User: What is the target, and where does the binder sit?

Expert: It is a MutT/nudix family protein. The site spans a sheet and neighbouring helices, with a hydrophobic patch bordered by polar residues. All structures and outcomes here are computed, not measured.

User: The target is: MGYVEDLRTLVGNQPFLLVRPSVAILNEKGQILLVKYQDQTWGIPGGLMELGETVEECIRREVKEEINIEIGSVQLFGVYSGEKLYTKLKNGHEYYNIIIGYLCTEYNGQLKPDGNEVIEAEFFDLNKIPEKTDPYIKQKLEQLGPKLQFILRASQ

The starting minibinder is: MASAFLRALREAFPNGRFTFPARAFLFLIALDDVADGESDFSDEELEELIEELEEALEEERRRRQQ

The first step makes F5Y, E38G and E60K in the binder. F5 touches target F77, E38 meets target Y80 and K84, and E60 touches target S155. Which way does affinity shift?

Expert: Sharply downward, as predicted, with no reliable pose. Losing the salt bridge to K84 may contribute, but the edits cannot be separated.

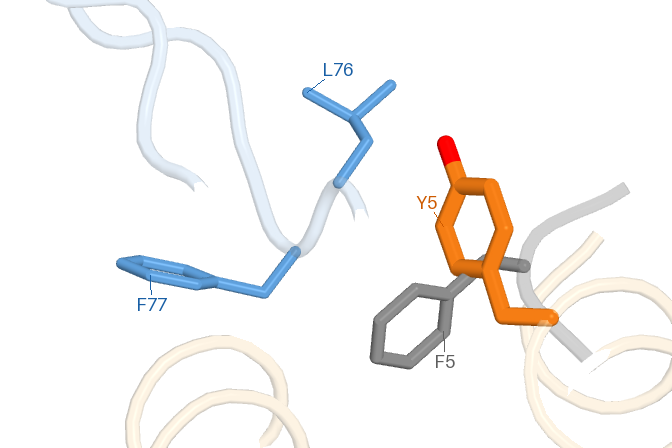
F5Y, overlaid on the earlier pose, near target L76 and F77, with the old side chain gray, the new orange and target residues blue. Here and below, any dashes link polar atoms that lie close in one sampled model; some don't hold up in repeat predictions, and the text doesn't count them.

User: Next come F5L, L28M and R64Q. F5 touches target F77, L28 target K147, L148 and I151, and R64 target Q156. Is this an improvement?

Expert: No, a large predicted step backward, and the binder's placement is uncertain. Flexible methionine may fill the hydrophobic patch less snugly than leucine.

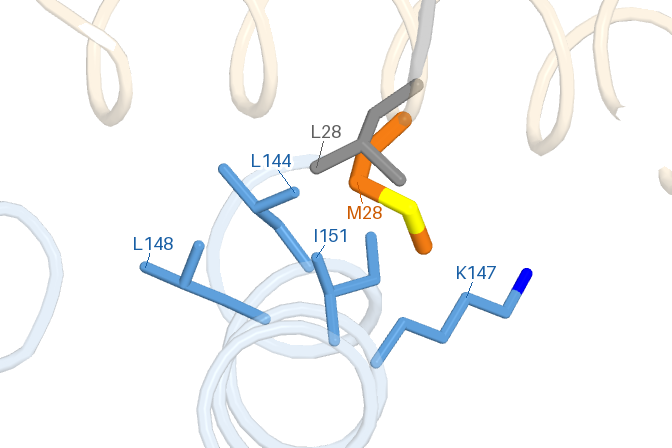
L28M beside target L144, K147, L148 and I151.

User: What about F18S, D33F and L57V? F18 touches target Q75, L103 and T105, D33 bonds with target Y80 and K140, and L57 touches target A154 and S155. Does the hold weaken?

Expert: Yes, the modelled hold is reduced, and no dependable pose emerges. Two hydrophobic side chains shrink and a charge partner disappears; any of these could matter.

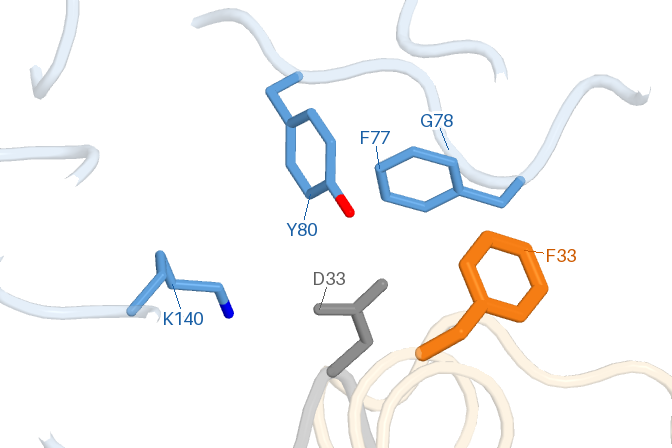
D33F beside target F77, G78, Y80 and K140.

User: Take D32I alone, where the aspartate lies against target L144. Does it retain, exceed or fall short of the starting binding?

Expert: It is predicted to exceed it, and becomes the working design. I32 touches target Q143, L144 and K147, while binder D36 gains a hydrogen bond to Q143. Isoleucine probably suits the leucine and its neighbours' carbon stems better than a charge does.

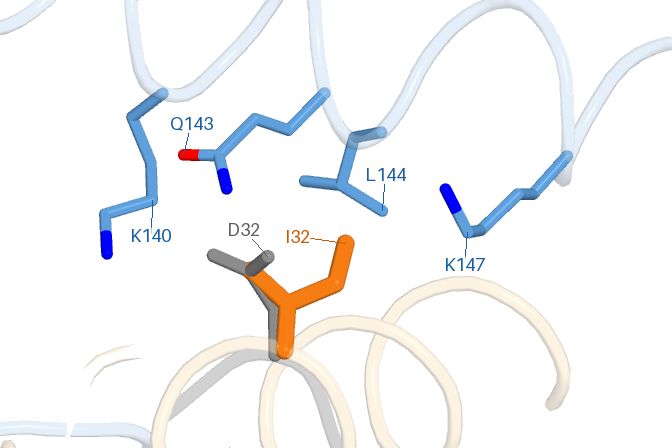
D32I beside target K140, Q143, L144 and K147.

User: Now A24L, F27G and I32D. Binder A24 grazes target L148 and I151, F27 has no steady contact, and I32 covers target Q143, L144 and K147. Should I expect binding to change?

Expert: Yes, the prediction is much worse, without a trustworthy pose. Restoring aspartate undoes the previous gain, and glycine may also loosen the binder's second helix.

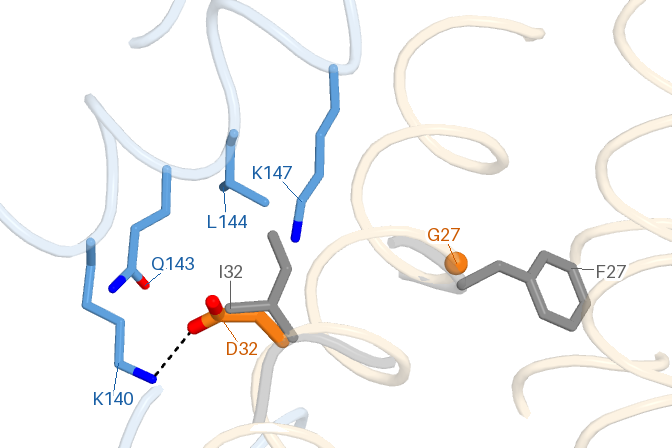
I32D and F27G, with target K140, Q143, L144 and K147.

User: Consider L28A, I32K and E38S. L28 and I32 share target L144 and K147, while E38 now reaches target Y80, K84, Y136 and K140. Where does affinity go?

Expert: Predicted affinity drops steeply, and the pose is unresolved. Plausibly, alanine leaves a gap, lysine faces like charges, and serine gives up salt bridges.

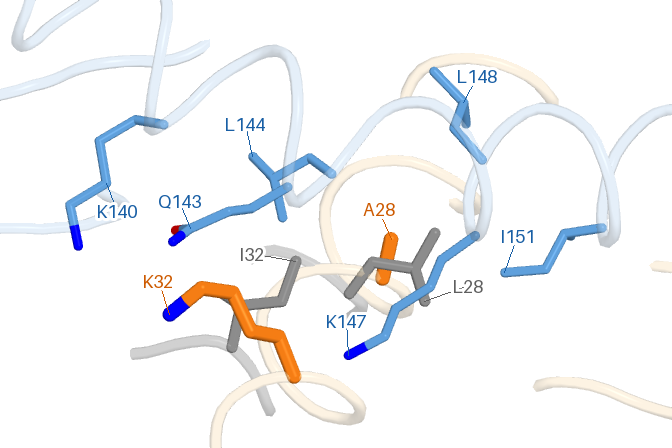
I32K and L28A, with target K140, Q143, L144, K147, L148 and I151.

User: Do R17E, A22V and L28V improve on the working design? R17 skims the target around Q75, A22 skims target L26, L103 and T105, and L28 touches target L144, K147 and L148.

Expert: No, they are a major computed setback, with no convincing placement. Valine may reach too little of the patch, though position 28 never changes alone.

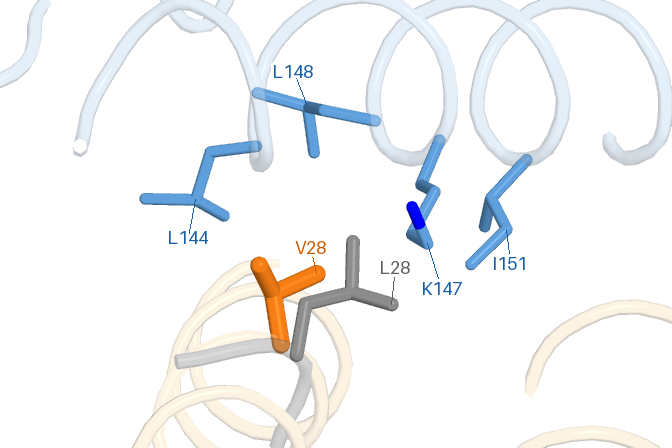
L28V, overlaid on the earlier pose, near target L144, K147, L148 and I151.

User: Then E38H and R61M. E38 pairs with target K84 and K140, and R61 hydrogen-bonds to the backbone of target A154. Is the hold reduced?

Expert: Yes, greatly in the prediction, which settles on no clear pose. Histidine lacks the negative charge and methionine cannot donate that hydrogen bond, so both are suspects.

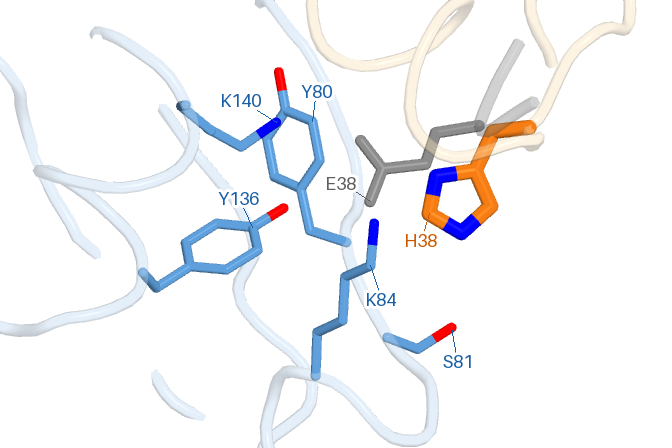
E38H beside target Y80, S81, K84, Y136 and K140.

User: How do A24F, D33A and R64N compare? Binder A24 brushes target L148 and I151, D33 bonds with target Y80 and K140, and R64 touches target Q156.

Expert: They fall far short of the working design's predicted binding, leaving the pose in doubt. Phenylalanine may crowd the target helix, and alanine cannot make the aspartate's bonds.

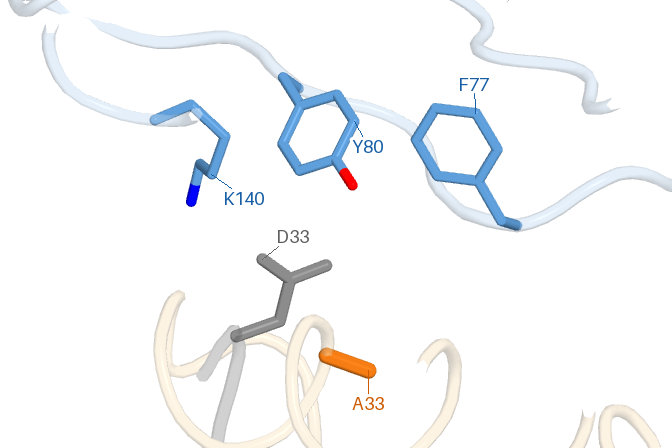
D33A, overlaid on the earlier pose, near target F77, Y80 and K140.

User: Next are A8S, I29M and A35E. Neither alanine has a steady contact, and I29 touches target F77 and K140. Is binding left intact?

Expert: It is predicted to change for the better, so all three carry forward. M29 touches target F77 and L144, while S8 brushes target Q75 and E35 target K147. Methionine may fit the hydrophobic floor better, but the credit cannot be divided.

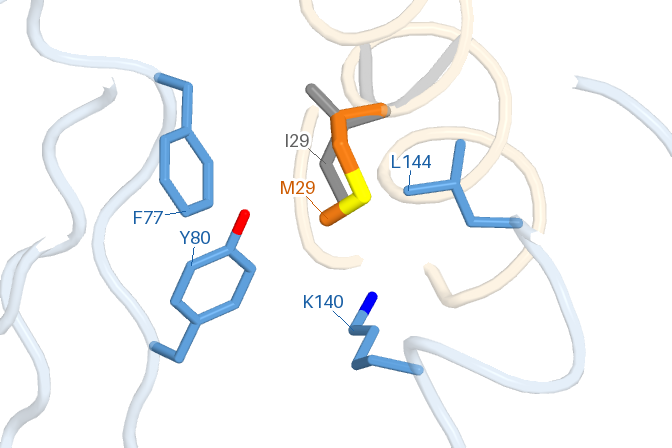
I29M beside target F77, Y80, K140 and L144.

User: Now F27V and E38D. F27 still lacks a steady contact, and E38 bonds with target K84, Y136 and K140. Which direction does affinity take?

Expert: Upward, by prediction, and both join the working design. D38 keeps those bonds and rests against target Y80 rather than K84, while V27 makes no lasting contact. The shorter acid may sit more neatly, although valine could help indirectly.

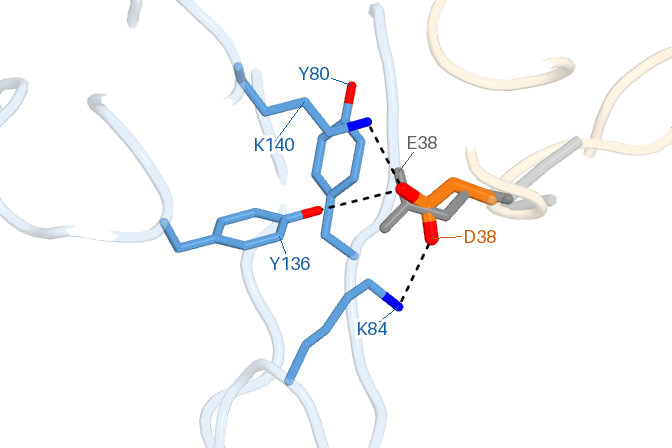
E38D beside target Y80, K84, Y136 and K140.

User: Is I32V, at the position touching target Q143, L144 and K147, an improvement?

Expert: No, it is predicted to be roughly equal, so isoleucine stays. V32 loses L144, while binder E35 gains a salt bridge to K147, which may compensate.

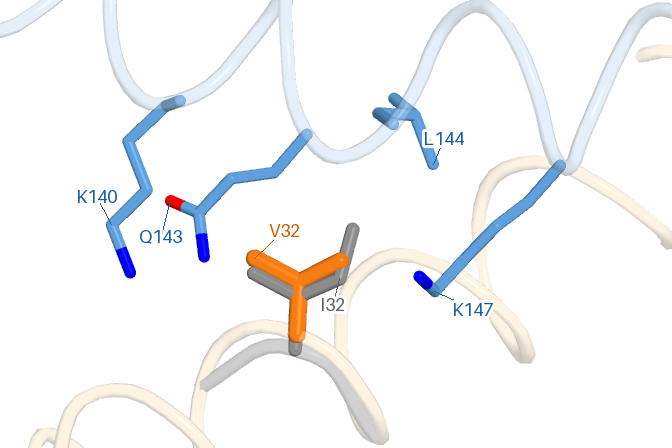
I32V beside target K140, Q143, L144 and K147.

User: F25 nestles among target A24, L26, F77, L103 and L144. Does F25W weaken the hold?

Expert: No, the modelled hold is about the same, and phenylalanine stays. W25 touches the same residues, suggesting that the pocket accepts a larger ring without rewarding it.

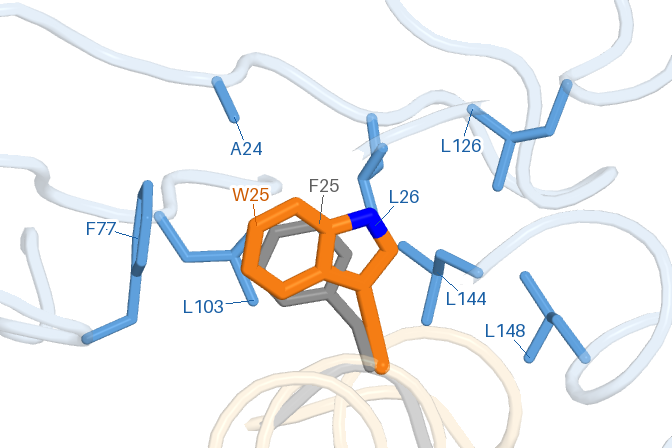
F25W among target A24, L26, F77, L103, L126, L144 and L148.

User: How do F5H and N15S measure up? F5 touches target L76 and F77, and N15 has no steady partner.

Expert: They exceed the working design's predicted binding and are kept. H5 hydrogen-bonds to the backbone of F77, binder A12 gains contact with target Q75, and S15 finds no steady partner either. A strand's exposed backbone may favor a polar ring, though histidine's effect is not isolated.

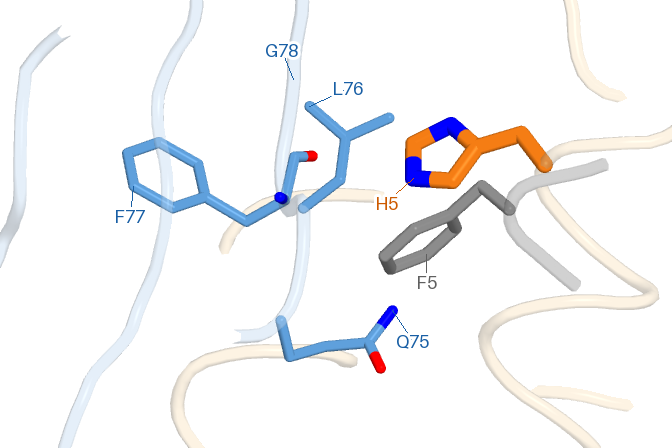
F5H beside target Q75, L76, F77 and G78.

User: Take E11R and A24L. E11 makes no steady contact, and binder A24 lightly touches target L148 and I151. Should I expect a change?

Expert: Yes, a large predicted change for the worse. R11 gains no stable contact, and L24 presses against target L148, I151 and L152. However, binder I32, L53 and L57 lose target K147, I151 and A154, respectively. Leucine may wedge the helices apart.

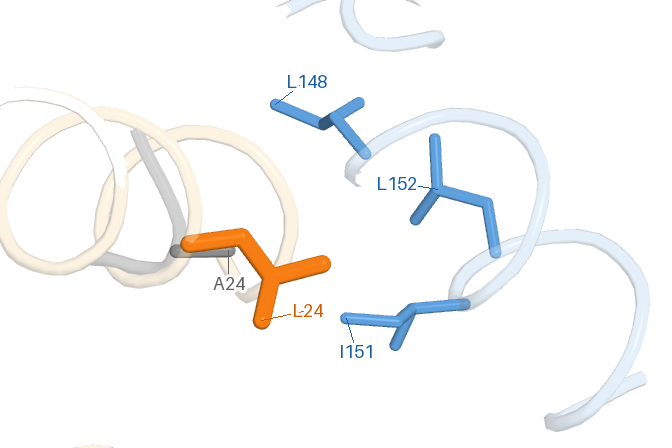
A24L beside target L148, I151 and L152.

User: And F18Y with A24L? F18 touches target Q75 and T105, and binder A24 again grazes target L148 and I151. Which way does affinity move?

Expert: Far downward, in the prediction. Y18 keeps only Q75, and L24 makes the same contacts as before, with the same losses around it. That repetition points to crowding by leucine, though tyrosine may add to the cost.

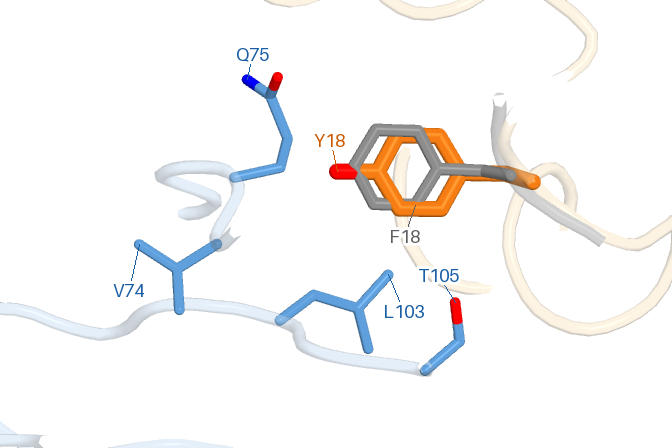
F18Y beside target V74, Q75, L103 and T105.

User: Which design is best overall?

Expert: The one carrying F5H, A8S, N15S, F27V, I29M, D32I, A35E and E38D, predicted to bind far better than the start, with a confidently modelled interface.

Its sequence is: MASAHLRSLREAFPSGRFTFPARAFLVLMALIDVEDGDSDFSDEELEELIEELEEALEEERRRRQQ

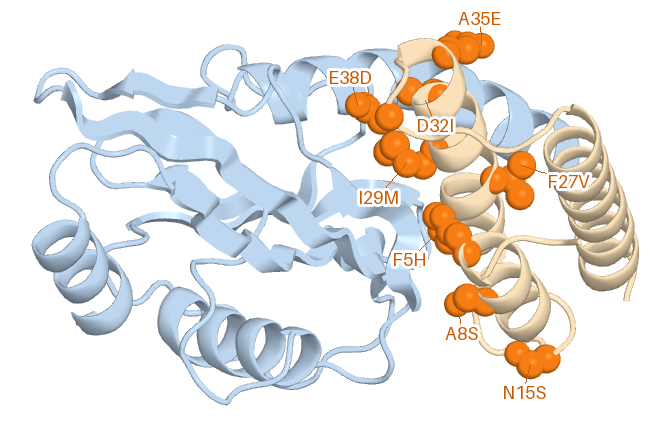
The final complex, with the target pale blue, the binder pale orange and side chains differing from the start as orange spheres.

User: What does this target want from a binder?

Expert: The predictions favor a hydrophobic face on the binder's second helix: an aromatic at 25 in the pocket by target F77 and L103, leucine at 28, methionine at 29, and isoleucine or valine at 32. Binder F20, L53 and L57 cover the target's last helix.

At the rim, they favor acids at binder 33, 36 and 38, facing target Y80, K84 and K140, and histidine at 5 to meet the backbone of target F77.

They disfavor charge at binder 32, bulk at 24, shrinking 28, and removing the acids at 33 or 38. Only the aspartate at 32 is compared in isolation, so the other warnings are inferences from combined edits.